Student: The target is a response regulatory domain-containing protein from an Acidobacteriota bacterium: MPRVLIVDDQKFVRDALRDLLAAKEPYWELSEAANGHEAVDLVRRTTPEVVVLDIVMDGMGGVAAAYEIQAIAPETKIVFISTHYTVGEASIITHLVGTGAFVQKADTARLLIPTIKRLLEEAGQPA

The starting nanobody, numbered sequentially, is: EVQLVESGGGVVQPGGSLRLSCVASRINFRYALMAWYRQTPGNQRDWLATINLNDKTKYADSVKGRFTVSRDNAKNTVYLQMNSLRPEDTALYYCRDLSTNYWGQGTLVTVSS

A model of the two together, with the target as the first chain:
């Protein structure tokens, strides 16, 4: 069963994403982190298949967390979320981080689950 | 809190060169995605170039081959080397940390005869 880690420093965002995912994908195992440091620690201990990762957070931000996650759990897939970037800027970020998909926070109800499923399907194939 | 300070702007003739600097403080520069943008009056800021922690770069087509972004981690500094400057490169140039969404205050480049 896929394990999905939700990372955002705003509790109402984490709650909304948890509720969305649990309602639509009841067999997914969900966990949460409030910052990048906590997220990296959880990834090290539990090695989730997918991390949903806010970019702009106090302390360790999502870009720094993504680099750390890739180093300790290279099979873990990343979906960045944000309200701060244009589509072009998101493409630059994912290109230079070297992996990850991007979903605008406003589009998570429509796009988040399909995006996660696509990444899980890609992970099921030999690289 | 986070401060990004651009310098190196000035007046240069067409075909000339300038090197811009952006000194960053109070950021984890190691993980920063440092970017350069420019803005002309009445227009949005245009992305030009970005560099990551491993010196991997990406450029806008409008400056590829003429501009080079680089970084010096010991000085917490990112550079933009601008060659073959044209009048249309006249703008206010900004540095930005894409990873934390902080901006500098800008440095003016004027390309004119």
């Amino acid at each position: 069963m896929p394990r999905v880690l939700i990372v955002d420093d705003q509790k109402f965002v984490r709650d909304a994403l948890r509720d969305l995912l649990a309602a639509k994908e009841p067999y997914w195992e969900l966990s949460e982190a409030a910052n990048g440091h906590e997220a990296v620690d959880l990834v090290r201990r539990t090695t989730p298949e997918v991390v949903v990762l806010d970019i702009v957070m106090d302390g360790m931000g999502g870009v720094a967390a993504a680099y750390e996650i890739q180093a300790i759990a290279p099979e873990t897939k990343i979906v960045f979320i944000s309200t701060h970037y244009t589509v072009g800027e998101a493409s630059i970020i994912t290109h230079l981080v070297g992996t990850g998909a991007f979903v605008q926070k406003a589009d998570t109800a429509r796009l988040l689950i399909p995006t996660i499923k696509r990444l899980l399907e890609e992970a099921g194939q030999p690289a | 809190e986070v401060q990004l300070v651009e310098s190196g702007g000035g007046v240069v003739q067409p075909g000339g060169s300038l090197r811009l600097s952006c000194v960053a403080s109070r950021i984890n520069f190691r993980y920063a995605l440092m970017a350069w943008y420019r803005q002309t009056p009445g227009n949005q800021r245009d992305w030009l170039a970005t560099i990551n922690l491993n010196d991997k770069t990406k450029y806008a087509d409008s400056v590829k081959g003429r501009f080079t972004v680089s970084r010096d981690n010991a000085k917490n500094t990112v550079y933009l080397q601008m060659n073959s400057l044209r009048p249309e490169d006249t703008a206010l140039y900004y540095c930005r940390d894409l990873s934390t969404n902080y901006w500098g205050q800008g440095t003016l480049v004027t390309v004119s005869s």

All structures and outcomes here are computed predictions, with nothing measured in an assay.

What does K58L do?

Tutor: The modelled interface improves. In the binder's CDR2, Lys58 rests against the target's His95, whereas leucine also reaches Ile92 and Leu96. A nonpolar side chain probably suits this greasy helix face better than a charged one. The edit enters the working design.

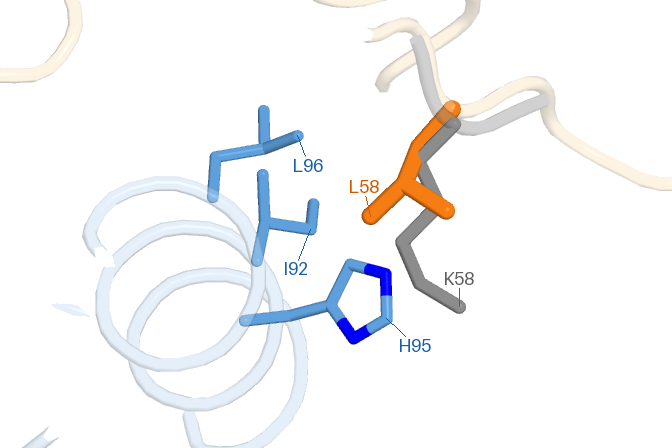
K58L beside the target's Ile92, His95 and Leu96, with the old side chain gray, the new one orange and target residues blue. These views use one predicted model apiece and draw its polar contacts as dashes; the text follows the consensus of the predictions, so the two can differ.

Student: And T50F, also in CDR2?

Tutor: It is expected to hurt badly. Phenylalanine touches the same target residues as threonine, Ile92 and Leu96, but the binder's Leu58 loses His95 and Leu96. The ring may crowd its neighbor away, so Thr50 stays.

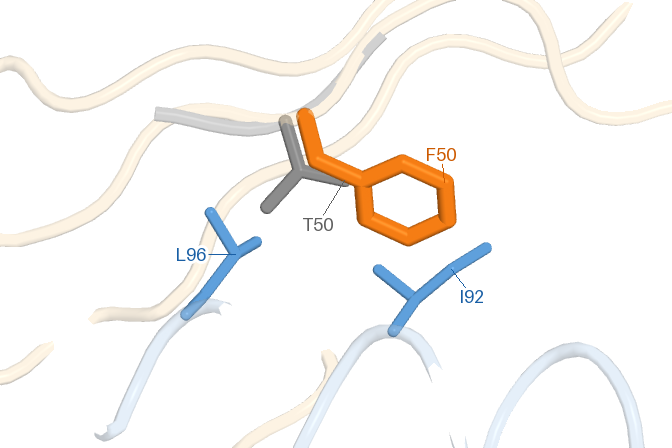
T50F with the target's Ile92 and Leu96.

Student: What about R96S in CDR3?

Tutor: That candidate is far less likely to bind, by the model. Arg96 forms a salt bridge with the target's Glu89, and with serine the binder cannot be placed reliably. A short, neutral side chain presumably leaves that acid poorly compensated.

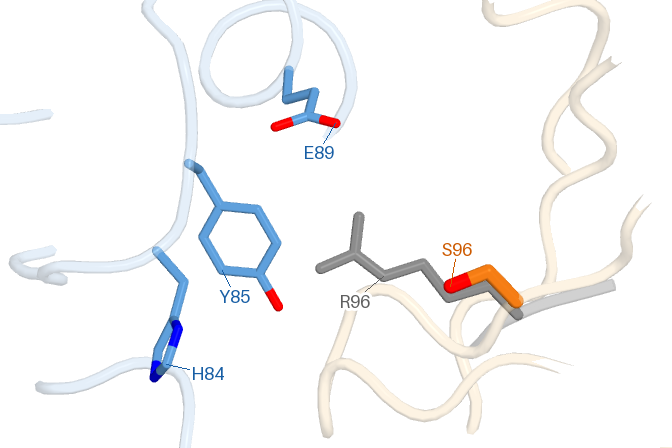
R96S with the target's His84, Tyr85 and Glu89.

Student: How does Y31R fare in CDR1?

Tutor: It gives a poorer predicted binder. Tyr31 lies against the target's Ala64, Tyr67 and Glu68, hydrogen-bonding to the last. Arginine keeps these neighbors and makes a salt bridge to Glu68, while the binder's Asn101 gains contact with the target's His84. The contacts don't explain the decline, though a flat ring may fit better than a flexible chain.

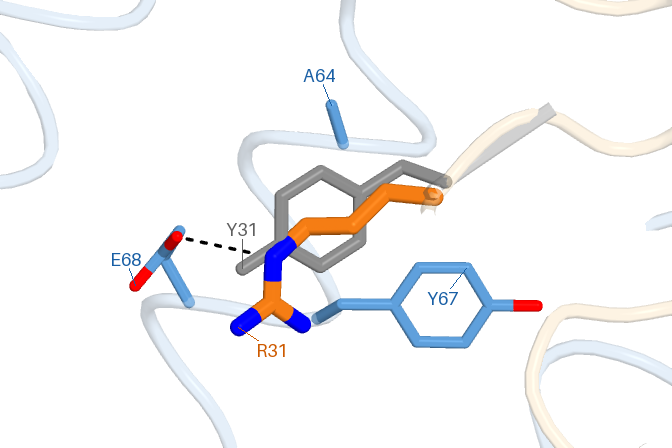
Y31R with the target's Ala64, Tyr67 and Glu68.

Student: Suppose L33Y and L53I are made together.

Tutor: The pair is predicted to be strongly deleterious. Leu33 in CDR1 nestles against the target's Val63, Ile93 and Leu96, and Leu53 in CDR2 leans on its Tyr67. After the edits no dependable arrangement emerges, and this candidate alone cannot say which is responsible.

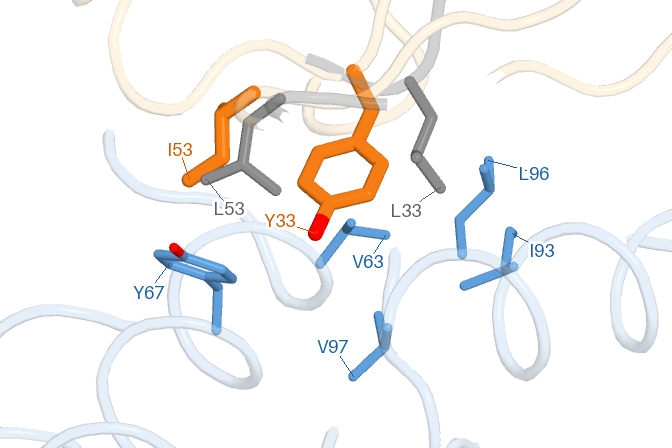
L33Y and L53I with the target's Val63, Tyr67, Ile93, Leu96 and Val97.

Student: What comes of T57M?

Tutor: It is predicted to be neutral. Threonine and methionine at this CDR2 position both only graze the target's Leu96, so the extra length apparently finds little to hold. The working design still carries just K58L.

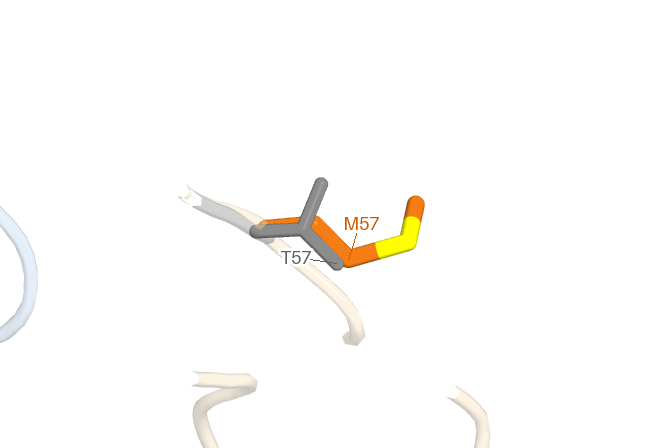
T57M, with no target residue close enough to be drawn.

Student: How about A32S with L98F?

Tutor: Together they make a better predicted binder. Position 32 in CDR1 makes no lasting target contact either way. In CDR3, Leu98 touches the target's Ile93 and hydrogen-bonds through its backbone to Tyr85. Phenylalanine keeps both and spreads against Tyr85, Glu89 and Ile92. The binder's Arg96 also gains contact with Tyr85, and its Asn101 touches and hydrogen-bonds to the target's His84. Fuller packing is a plausible cause, but neither edit is isolated. Both join the working design.

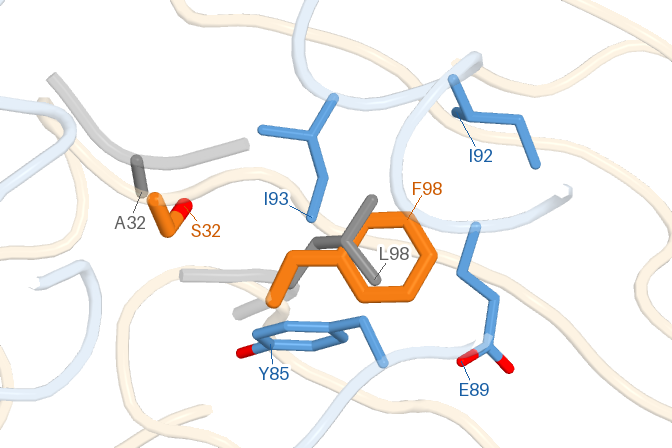
L98F and A32S with the target's Tyr85, Glu89, Ile92 and Ile93.

Student: What happens with D97R and S99D in CDR3?

Tutor: The modelled interface deteriorates sharply. Asp97 brushes the target's Tyr85, while arginine finds no steady partner. Aspartate at 99 touches the target's Val63, as serine does, and the binder's Asn52 gains a hydrogen bond to the target's Tyr67. A charge beside nonpolar Val63 could be costly, or reversing the charge at 97 could unsettle the loop. Both edits are dropped.

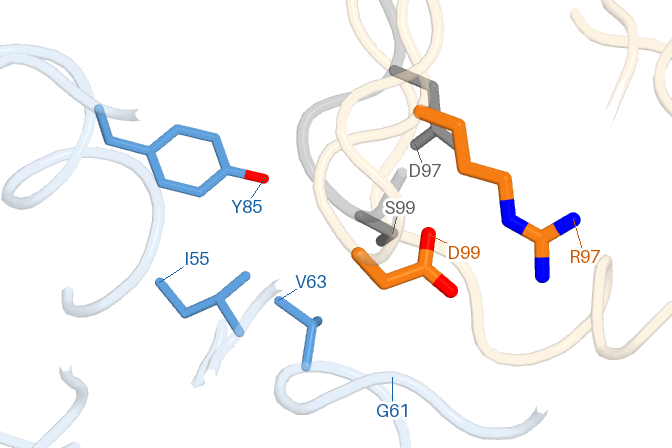
S99D and D97R with the target's Ile55, Gly61, Val63 and Tyr85.

Student: And K56R with N101E?

Tutor: These are expected to hurt considerably. Lys56 in CDR2 lies against the target's Leu96, which arginine hardly reaches. In CDR3, glutamate at 101 still touches the target's His84 but lacks asparagine's hydrogen bond. The binder's Phe98 also loses the target's Glu89. Any of these losses might contribute.

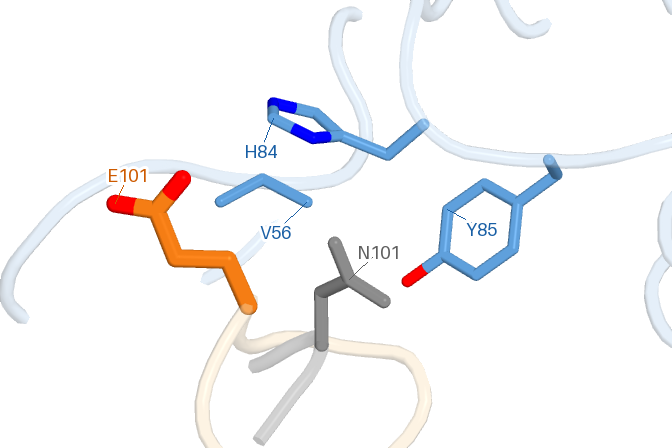
N101E with the target's Val56, His84 and Tyr85.

Student: What do T50M and S99V give?

Tutor: A much poorer predicted binder. Thr50 sits against the target's Ile92 and Leu96, and Ser99 against its Val63, but the candidate has no trustworthy placement. Both replacements are greasier and larger, so I suspect crowding at one site or both.

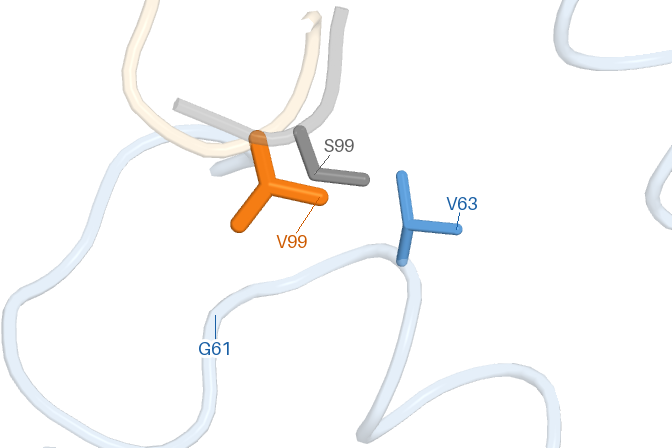
S99V with the target's Gly61 and Val63.

Student: And T50L with S99Y, at those same positions?

Tutor: By the model, binding again becomes far less likely. The threonine and serine contacts give way to an uncertain complex. Leucine branches and tyrosine adds a whole ring, which fits the crowding idea without singling out either edit.

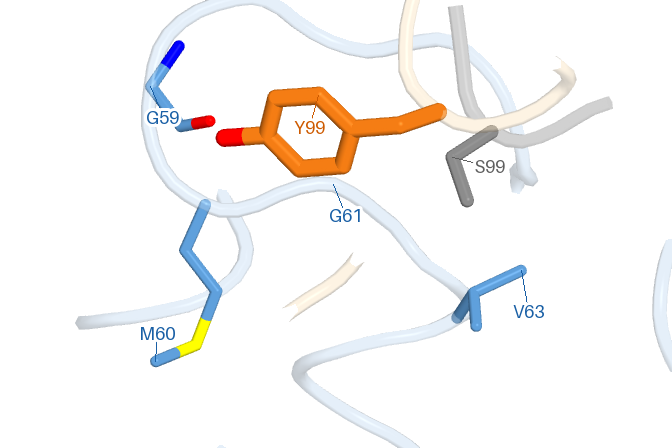
S99Y, laid onto the earlier design's pose, with the target's Gly59, Met60, Gly61 and Val63.

Student: What does L33Y do alone?

Tutor: It is predicted to be highly deleterious. Leucine's fit against the target's Val63, Ile93 and Leu96 is replaced by no reliable binding mode. Tyrosine is probably too bulky for this nonpolar patch, and brings a hydroxyl needing a partner. It could account for the earlier result with L53I, whose own effect remains unknown.

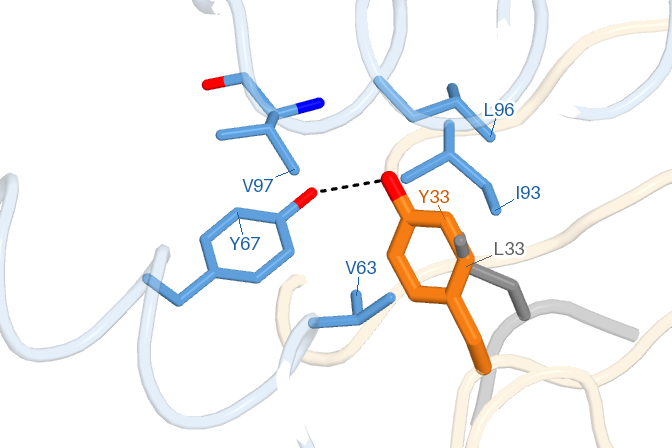
L33Y with the target's Val63, Tyr67, Ile93, Leu96 and Val97.

Student: And S99R by itself?

Tutor: Expect it to hurt severely. Serine fits against the target's Val63, but with arginine the model cannot settle on a complex. Here the effect belongs to position 99 alone, suggesting little room for a long, charged side chain.

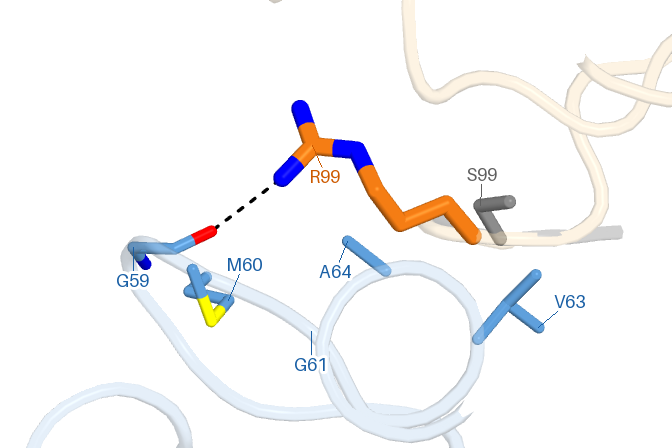
S99R with the target's Gly59, Met60, Gly61, Val63 and Ala64.

Student: What if Y31R is combined with N101R?

Tutor: The modelled interface deteriorates. Arg31 again trades tyrosine's hydrogen bond to the target's Glu68 for a salt bridge. Arg101 touches the target's Val56, giving up asparagine's hold on His84. The binder's Phe98 loses the target's Glu89, and Ser99 swaps packing against Val63 for a hydrogen bond to its backbone and contact with Gly61. Since Y31R alone is already unfavorable in the prediction, N101R's share is unclear.

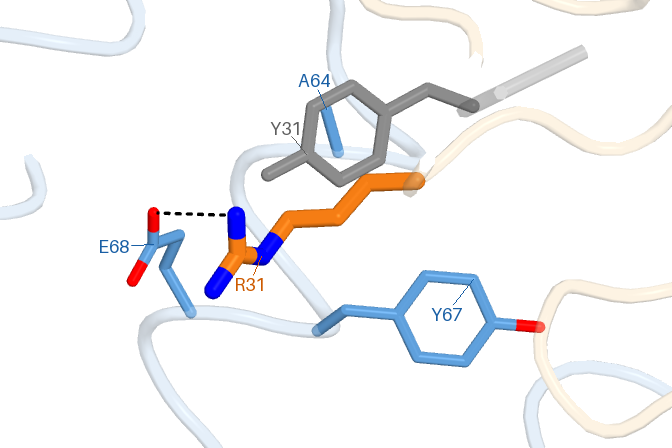
Y31R with the target's Ala64, Tyr67 and Glu68.

Student: How do L33F and S99R fare?

Tutor: This candidate is a far poorer predicted binder. Leu33 and Ser99 both border the target's Val63, and replacing them leaves no credible placement. S99R does that unaided, so we learn little about phenylalanine at 33.

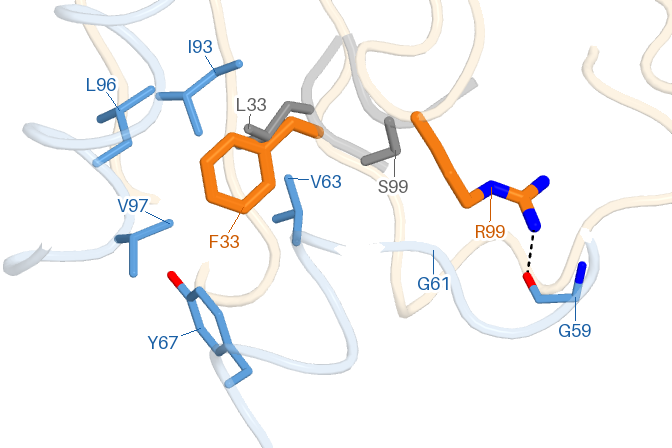
L33F and S99R with the target's Gly59, Gly61, Val63, Tyr67, Ile93, Leu96 and Val97.

Student: What about F98M?

Tutor: Predicted binding is essentially unchanged. Methionine retains the backbone hydrogen bond to the target's Tyr85 and the contacts with Glu89, Ile92 and Ile93, losing only the packing against Tyr85. An aromatic ring therefore seems optional. The working design keeps Phe98.

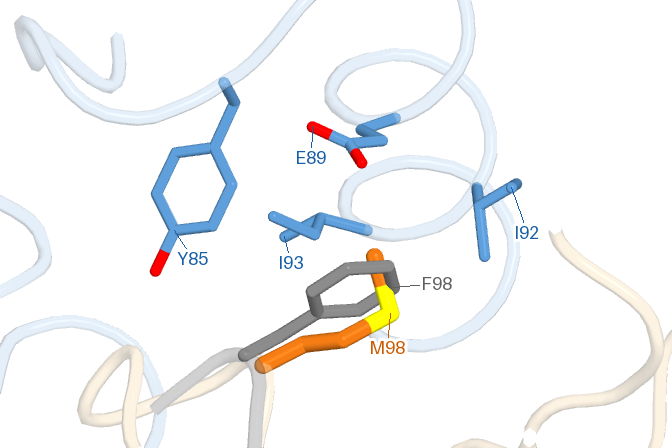
F98M with the target's Tyr85, Glu89, Ile92 and Ile93.

Student: Which design comes out best overall?

Tutor: The one carrying A32S, K58L and L98F. It is far more likely to bind than the start, by the model, although confidence in its interface is only moderate. Its sequence is: EVQLVESGGGVVQPGGSLRLSCVASRINFRYSLMAWYRQTPGNQRDWLATINLNDKTLYADSVKGRFTVSRDNAKNTVYLQMNSLRPEDTALYYCRDFSTNYWGQGTLVTVSS

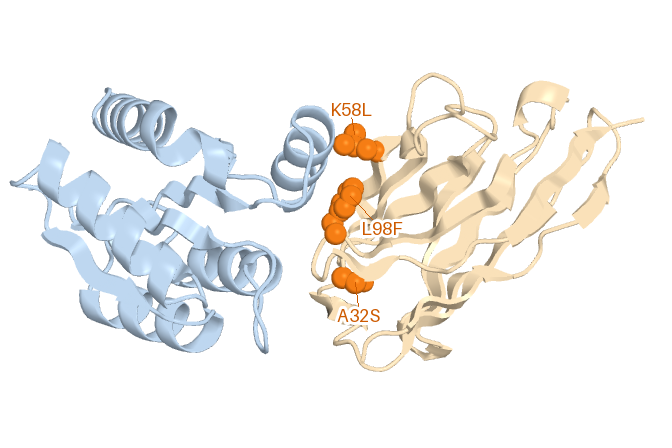
The final complex, with the target pale blue, the binder pale orange and side chains that differ from the start as orange spheres.

Student: So what does this target want from a binder?

Tutor: The predictions favor well-fitted nonpolar side chains over the target's Val63, Ile92, Ile93 and Leu96: leucine at binder positions 33 and 58, and phenylalanine or methionine at 98. The framework's Trp47 also covers Ile92.

Around that patch, they favor the binder's Arg96 pairing with the target's Glu89, and Tyr31 lying along Ala64 and Tyr67 while bonding to Glu68. The binder's Tyr37, Asn52 and Asn101 add hydrogen bonds to the target's Glu89, Leu96 backbone and His84 respectively, though their individual worth is untested.

Small residues, Thr50 and Ser99, appear to suit the binder's tight spots. The predictions argue against extra bulk there, tyrosine at 33, arginine at 31 and giving up the salt bridge at 96.